User: Which surface does this 76-residue minibinder cover on its target, a carbohydrate-binding module family 13 protein from Glomeromycetes?

Target sequence: MNGFPEGWFYIKSQTNNHVLEPHCLSVNSGARIVTSKQRFGFDADSQLWKYDNGYIVNKASGKVLDIEKGYIRTFHRTHLCQWDRKPLTEASNQQWTFLPGGFISPTAHKGYVIHLHGHFYRSKHDICQILLHQIKDEDGRKQTWYFEPEQSQPKILSPPIPKEYPEYFINSIKNHY

Starting binder: MEELVDKLEEIEEEIVERFRNLLSEYVEEHGLSEEVARKIWRAFRNSVSGLELAIAIASGNEDKAERVRRDYRRRR

Here is the predicted structure of the unmutated complex.
Amino acid sequence: MNGFPEGWFYIKSQTNNHVLEPHCLSVNSGARIVTSKQRFGFDADSQLWKYDNGYIVNKASGKVLDIEKGYIRTFHRTHLCQWDRKPLTEASNQQWTFLPGGFISPTAHKGYVIHLHGHFYRSKHDICQILLHQIKDEDGRKQTWYFEPEQSQPKILSPPIPKEYPEYFINSIKNHY
Amino acid sequence: MEELVDKLEEIEEEIVERFRNLLSEYVEEHGLSEEVARKIWRAFRNSVSGLELAIAIASGNEDKAERVRRDYRRRR
């Protein structure tokens, strides 16, 4: 039991129910990971992740949650980004474990957890920065997360389709990415 | 170079938000299907890779710029 849902899911903050996504819904390597208001439509794939062999994979980009390598190699107060998946032998900064209490931690360094920092000051939107931080008592809600699985069928955001259309046709129009 | 990076990031945020809002309007009010909107959105996000490369270059972060450049080449 690894504590992550099967399939695609949102990673939601216990502080404000906002969800992890790449900044500006980017699909490129190095894009910082932030929290933003949850979305459900055509642009929701940036907010969906899956757990695969220790990696946390973004649905929109196919990239994995990654601890950004800065000028100084430390985990403390290091930002998170998305990056190309590395081979498992080289991927210690891309391997994650869900801990009791709702923490998401690097598998190799369980004293550090994903932490909701402050507002991303360059943005006009309600976006918060994400960094790796040691556990703090007064910041417990800023350091705990829960998951919401993607719905099993796509939402119908167009006018209702008449009954005479076959179900397979309806499903083909509403493909998920 | 810090001022340039800030300005380019502001431009990216504005372009992305305006494009997302326009597609949302057409899905909600003009009959654009979610399937088509997702395809348009994906094409838009892939096409913004050049701006993100420019930002990475402007920042002086050589490792990031190289990785973004490789991503951009792979998506063309």

Reply: It covers mostly loops. Binder helices 1 and 2 surround the target's Phe42 and reach its Cys24 and Leu25, while helices 2 and 3 meet the target stretch from Ser26 to Gly30. All structures and outcomes here are computed, not measured: each binding change reflects how a model rates the predicted interface.

User: What does L32V/W41V/R75K do?

Reply: It is predicted to be deleterious. Binder Trp41 spans target Leu25, Phe42 and Asp43, whereas the smaller valine reaches only Phe42. Lys75 loses the arginine's hydrogen bond to the target's Val27 backbone, and the binder shifts. Position 32 has no steady contact, so the other replacements are likelier causes.

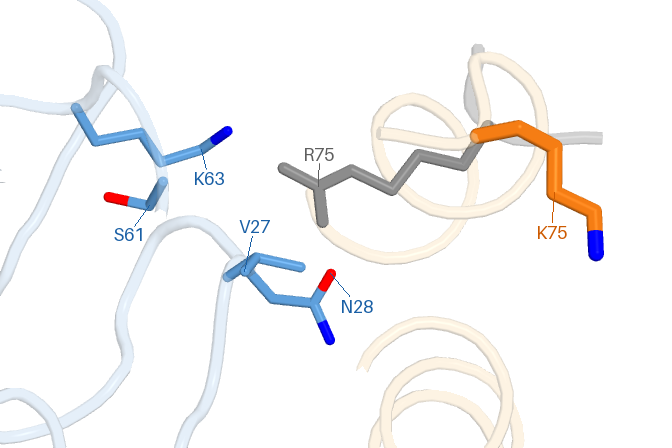
R75K near target Val27, Asn28 and Lys63, with the old side chain gray, the new one orange and target residues blue. Dashes in these pictures mark polar contacts in a single prediction; the description keeps to bonds found in a majority of the models.

User: And L23A/R38K/R45F?

Reply: Computed binding goes down. Binder Ala23 and Lys38 still touch target Phe42, and the lysine adds a salt bridge to target Asp45. However, Phe45 cannot make the arginine's hydrogen bond to the target's Leu25 backbone, and binder Arg20 and Ser24 leave Phe42. These losses may outweigh the gain.

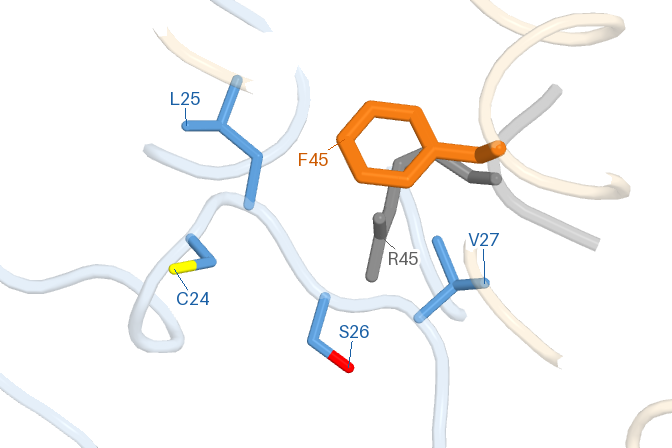
R45F beside target Cys24, Leu25 and Val27.

User: How does E13K/E52K/D71Q fare?

Reply: It comes out far behind in the prediction, with no reliable placement on the target. In the starting design, Glu13 lies against target His23 and Cys24, Glu52 hydrogen-bonds to target Ser26 and Asn28, and Asp71 pairs with target Lys63. Removing these negative charges together plausibly disrupts polar anchoring on every helix.

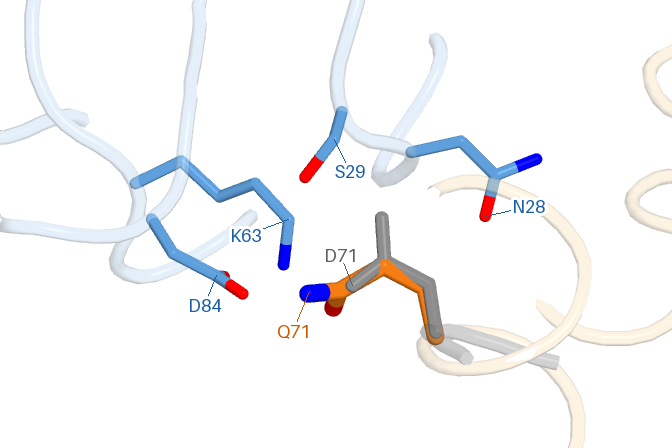
D71Q overlaid on the earlier pose, near target Ser29, Lys63 and Asp84.

User: What about E34S/R45E/S49P?

Reply: The predicted effect is deleterious. Binder Glu34 and Arg45 give up hydrogen bonds to the target backbone at Phe42 and Leu25, and Pro49 loses the serine's bond to target Asn28. Proline may also strain helix 2, and the binder moves.

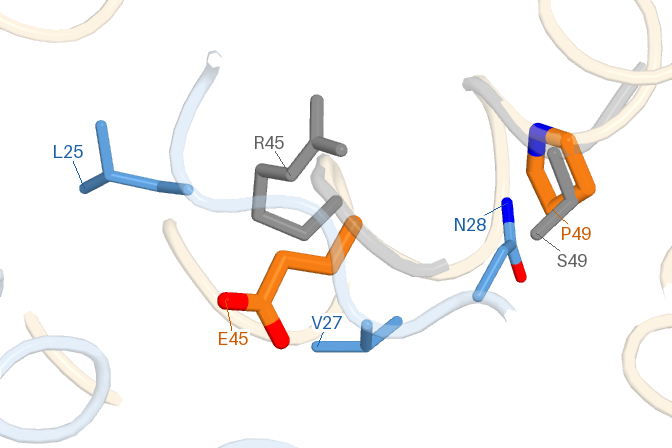
R45E/S49P near target Leu25, Val27 and Asn28, with the old binder overlaid on the new pose.

User: What happens with R20Y/R45Y/S49Q?

Reply: Computed binding drops sharply, and the model cannot settle on a pose. Tyrosine cannot reproduce binder Arg20's salt bridge with target Asp43, and the hydrogen-bonding side chains at binder positions 45 and 49 change too. No single replacement can be blamed.

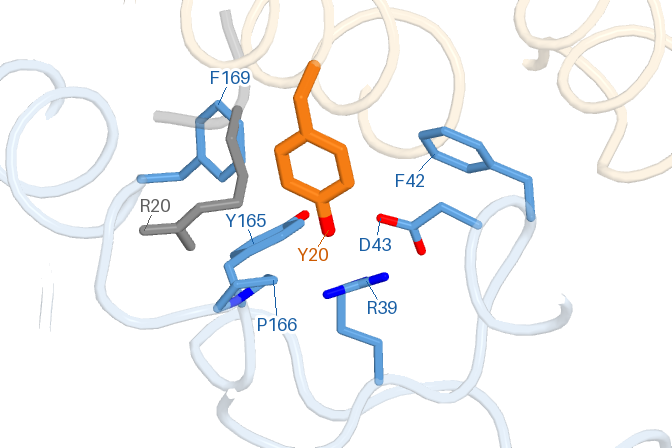
R20Y near target Arg39, Phe42 and Asp43.

User: And E34Y/R38I/R45Y?

Reply: This variant falls behind in the prediction. Binder Ile38 keeps contact with target Phe42, but Tyr34 finds no steady partner, and Tyr45 rests on target Val27 instead of bonding to Leu25. The rings seem to be poor substitutes for side chains that hydrogen-bond to the target backbone.

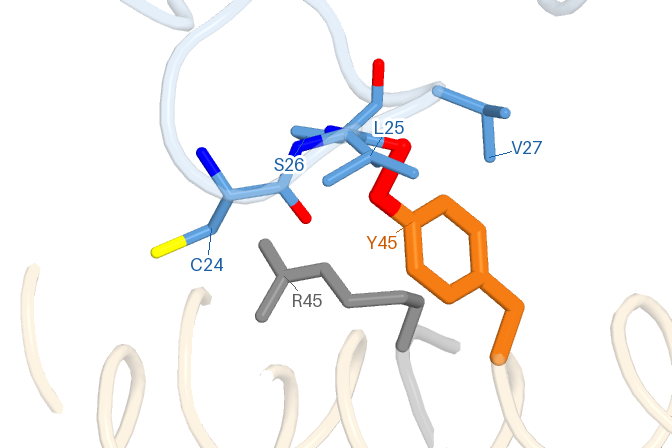
R45Y beside target Leu25, Ser26 and Val27.

User: What does E13D/V68L/R75K give?

Reply: It is predicted to be strongly deleterious. Binder Asp13 keeps the charge but, being shorter, only grazes target His23 and Cys24, suggesting that reach matters. Leu68 still meets target Asn28, while Lys75 again loses target Val27, and the pose shifts.

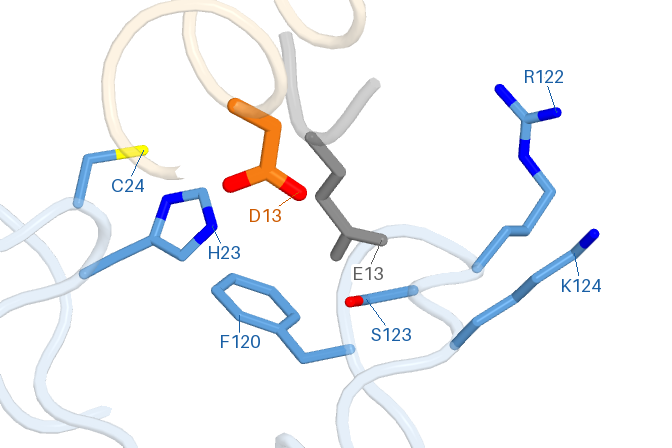
E13D near target His23, Cys24 and Ser123.

User: How about E12K/E13K?

Reply: Computed binding declines. Both binder lysines touch target Cys24, as the glutamates do, but position 13 loses target His23. Binder Arg45 also loses its backbone hydrogen bond. Added positive charge near target Arg122 and Lys124 may be unfavorable.

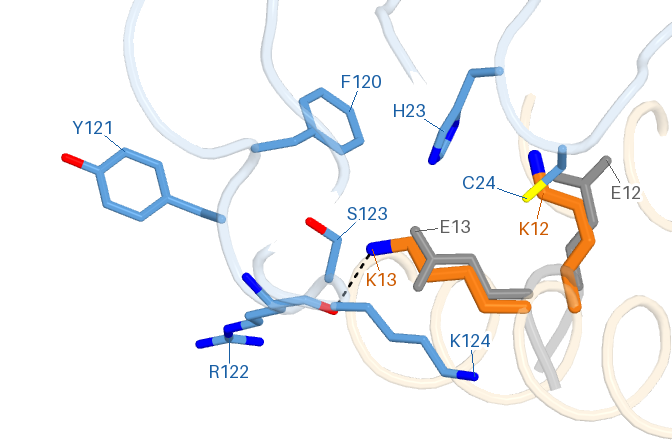
E12K/E13K near target His23, Cys24, Arg122 and Lys124.

User: And E9K/E52M/V68A?

Reply: The prediction puts it behind. Binder Met52 lacks the carboxylate that bonds to target Ser26 and Asn28, and Ala68 no longer reaches Asn28. Lys9 loses only a faint contact with target Arg122, so the loosened hold on Asn28 more likely explains the result and the accompanying shift.

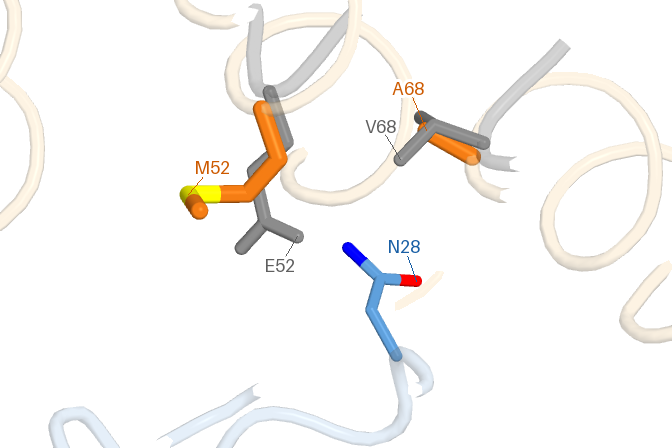
E52M/V68A around target Asn28, with the old binder overlaid on the new pose.

User: What does D6E/E12R do?

Reply: It is predicted to be beneficial and becomes the working design. Binder Arg12 keeps the contact with target Cys24 and adds a hydrogen bond to its backbone. Binder Val16 and Phe44 gain contact with target Leu25, although Arg45 and Arg75 lose their backbone bonds. Position 6 has no steady partner before or after, making Arg12 the likelier contributor.

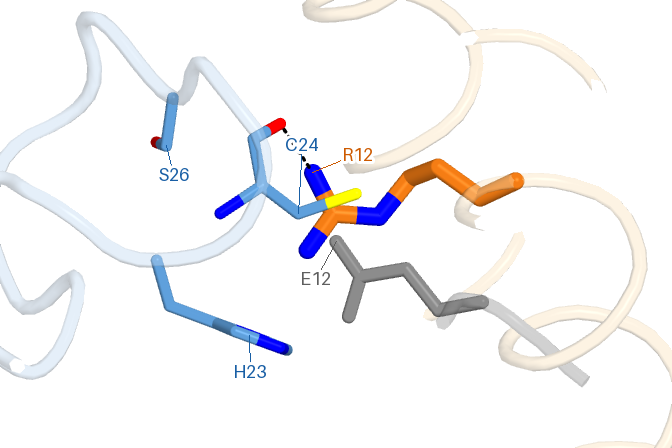
E12R beside target His23, Cys24 and Ser26.

User: On that design, what about L23I/R45L/R75K?

Reply: Computed binding falls steeply. Binder Ile23 still touches target Phe42, Leu45 keeps target Leu25 and Val27 but not Ala60, and Lys75 preserves a hydrogen bond to target Asn28. Binder Arg12 loses its backbone bond, but these modest changes do not fully explain so large a drop.

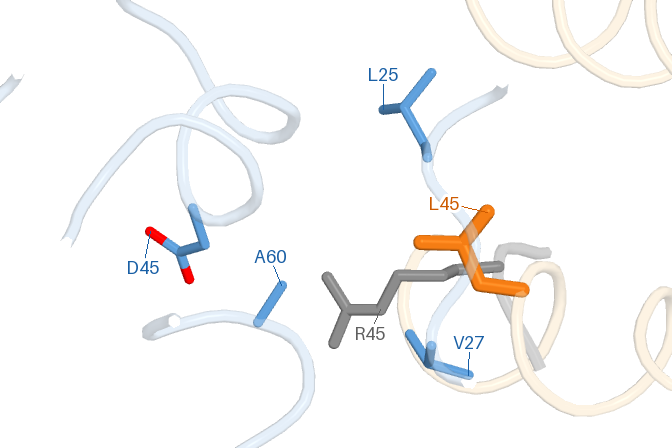
R45L among target Leu25, Val27, Asp45 and Ala60.

User: And L23S/S24W?

Reply: It lands far behind in the prediction. Binder Trp24 extends the serine's Phe42 contact to target Gly41 and Asp43, hydrogen-bonding to the latter. Yet the binder shifts, and its Arg12 and Arg67 lose bonds to the target backbone. Tryptophan's bulk may displace it, or polar Ser23 may suit target Phe42 less well than leucine.

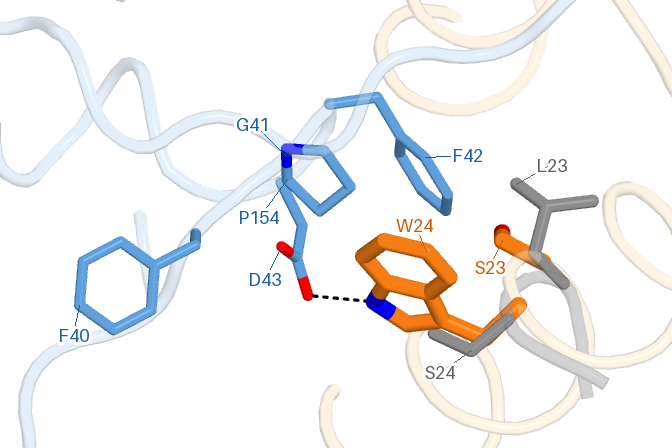
L23S/S24W near target Gly41, Phe42 and Asp43, with the old binder overlaid on the new pose.

User: How does R12L/R67G/V68I compare?

Reply: Computed binding goes up, and this is the new working design. Binder Leu12 keeps target Cys24 without the hydrogen bond, Gly67 largely lets go of target Ser29 and Trp83, and Ile68 stays against target Asn28. Binder Glu13 regains target His23, and Arg20 regains target Phe42. The contacts offer no clear explanation, but the bond from Arg12 appears dispensable.

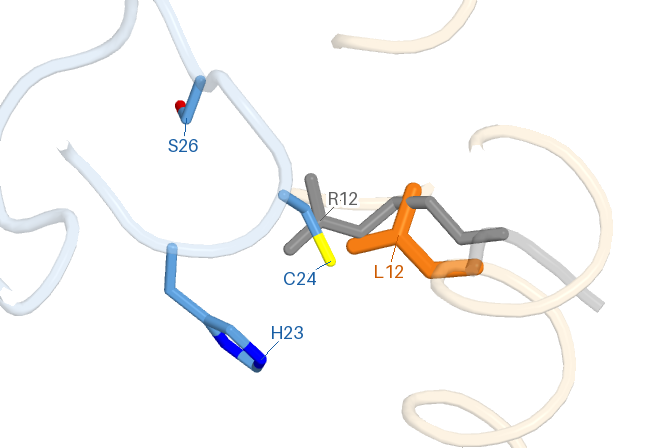
R12L beside target His23, Cys24 and Ser26.

User: What about E10D/L12R/E52N?

Reply: The prediction is strongly deleterious. Binder Asp10 gains a salt bridge with target Arg122, Arg12 still touches target Cys24, and Asn52 keeps the hydrogen bonds to target Ser26 and Asn28 but loses packing against Asn28. Binder Glu13 moves from target His23 and Cys24 to Ser123 and His125. That move, or the lost charge and length at position 52, could be responsible.

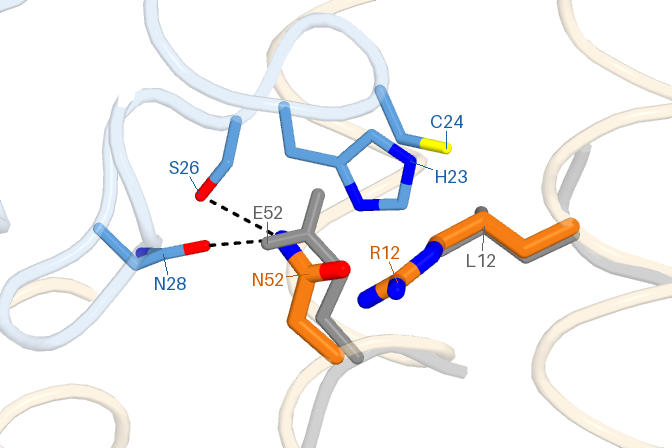
L12R/E52N near target His23, Cys24, Ser26 and Asn28, with the old binder overlaid on the new pose.

User: And R42L/K64A/I68L?

Reply: Computed binding is lower. Binder Leu42 loses the arginine's faint contact with target Asp45, and Ala64 only brushes target Gly30, where the lysine packs. Leu68 still meets target Asn28. Binder Arg38 also loses a hydrogen bond to the target's Gly41 backbone, so several small losses may add up.

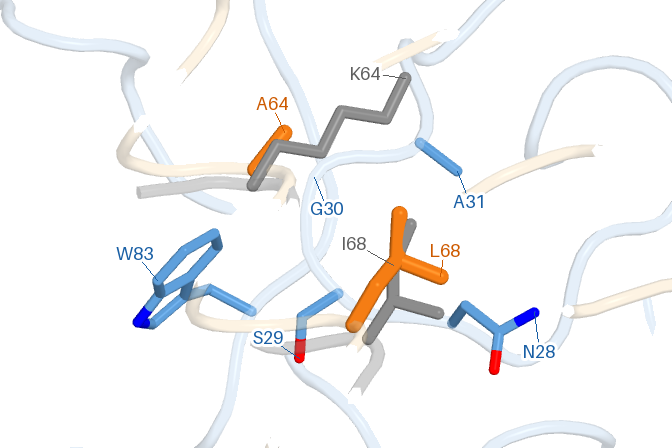
K64A/I68L near target Asn28, Ser29, Gly30 and Trp83.

User: What does L12R/Y72M/R76Q do?

Reply: It comes out ahead in the prediction and is carried forward. Binder Arg12 keeps target Cys24 and now hydrogen-bonds to target His23. Binder Glu13 adds a bond to target Ser123, although Arg38 loses its contacts. Positions 72 and 76 have no steady target contact either way. Since L12R also appears in a variant that falls far behind, its value may depend on the accompanying replacements.

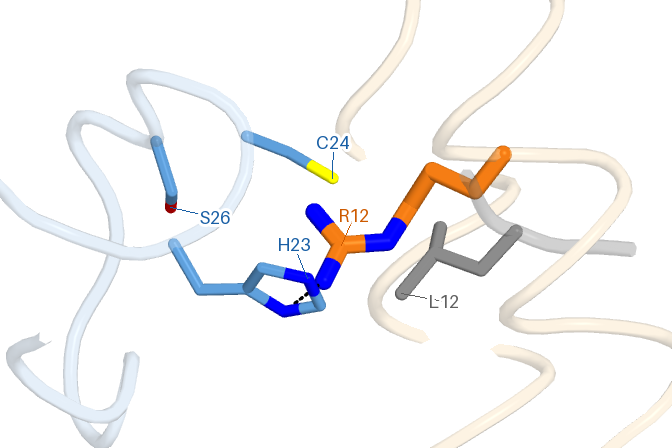
L12R beside target His23, Cys24 and Ser26.

User: Which design is best overall?

Reply: The one just described, which differs from the start by D6E/E12R/R67G/V68I/Y72M/R76Q. Its predicted binding is far better than the starting design's, and its interface is modelled with confidence.

Final binder: MEELVEKLEEIREEIVERFRNLLSEYVEEHGLSEEVARKIWRAFRNSVSGLELAIAIASGNEDKAEGIRRDMRRRQ

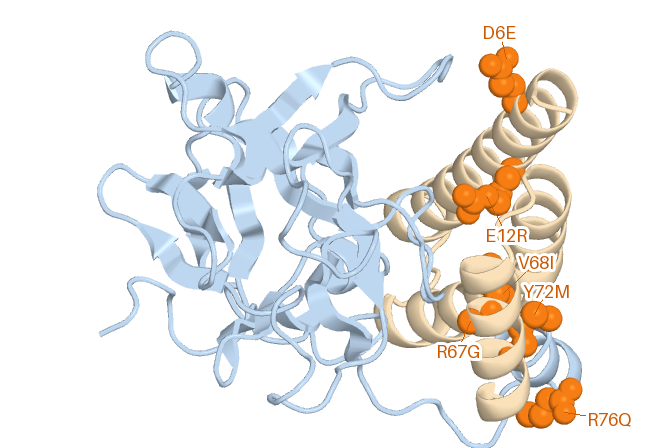
The final complex, with the target pale blue, the binder pale orange and side chains that differ from the start as orange spheres.

User: What does this target want from a binder?

Reply: The predictions favor contact with three patches, though no replacement is tested alone. Around target Phe42, they favor hydrophobic binder residues Leu23, Val27, Ala37 and Trp41, with Glu34 bonding to the target backbone and Arg20 pairing with target Asp43. Nearby, binder Arg45 combines packing on target Val27 with a salt bridge to target Asp45, and every variant replacing it falls behind.

At target His23 and Cys24, they favor a full-length glutamate at binder position 13 and a side chain that packs on Cys24 at position 12, either arginine or leucine.

Around target Asn28, they favor hydrogen bonds from binder Ser49, Glu52 and Arg75, with beta-branched isoleucine or valine at 68. Binder Asp71 ties into target Ser29 and Lys63.

The predictions argue against shortening or reversing the charge of binder Glu13, replacing Glu52, shrinking Trp41, swapping Arg75 for lysine, putting proline in helix 2, or combining a polar residue at 23 with a bulky one at 24.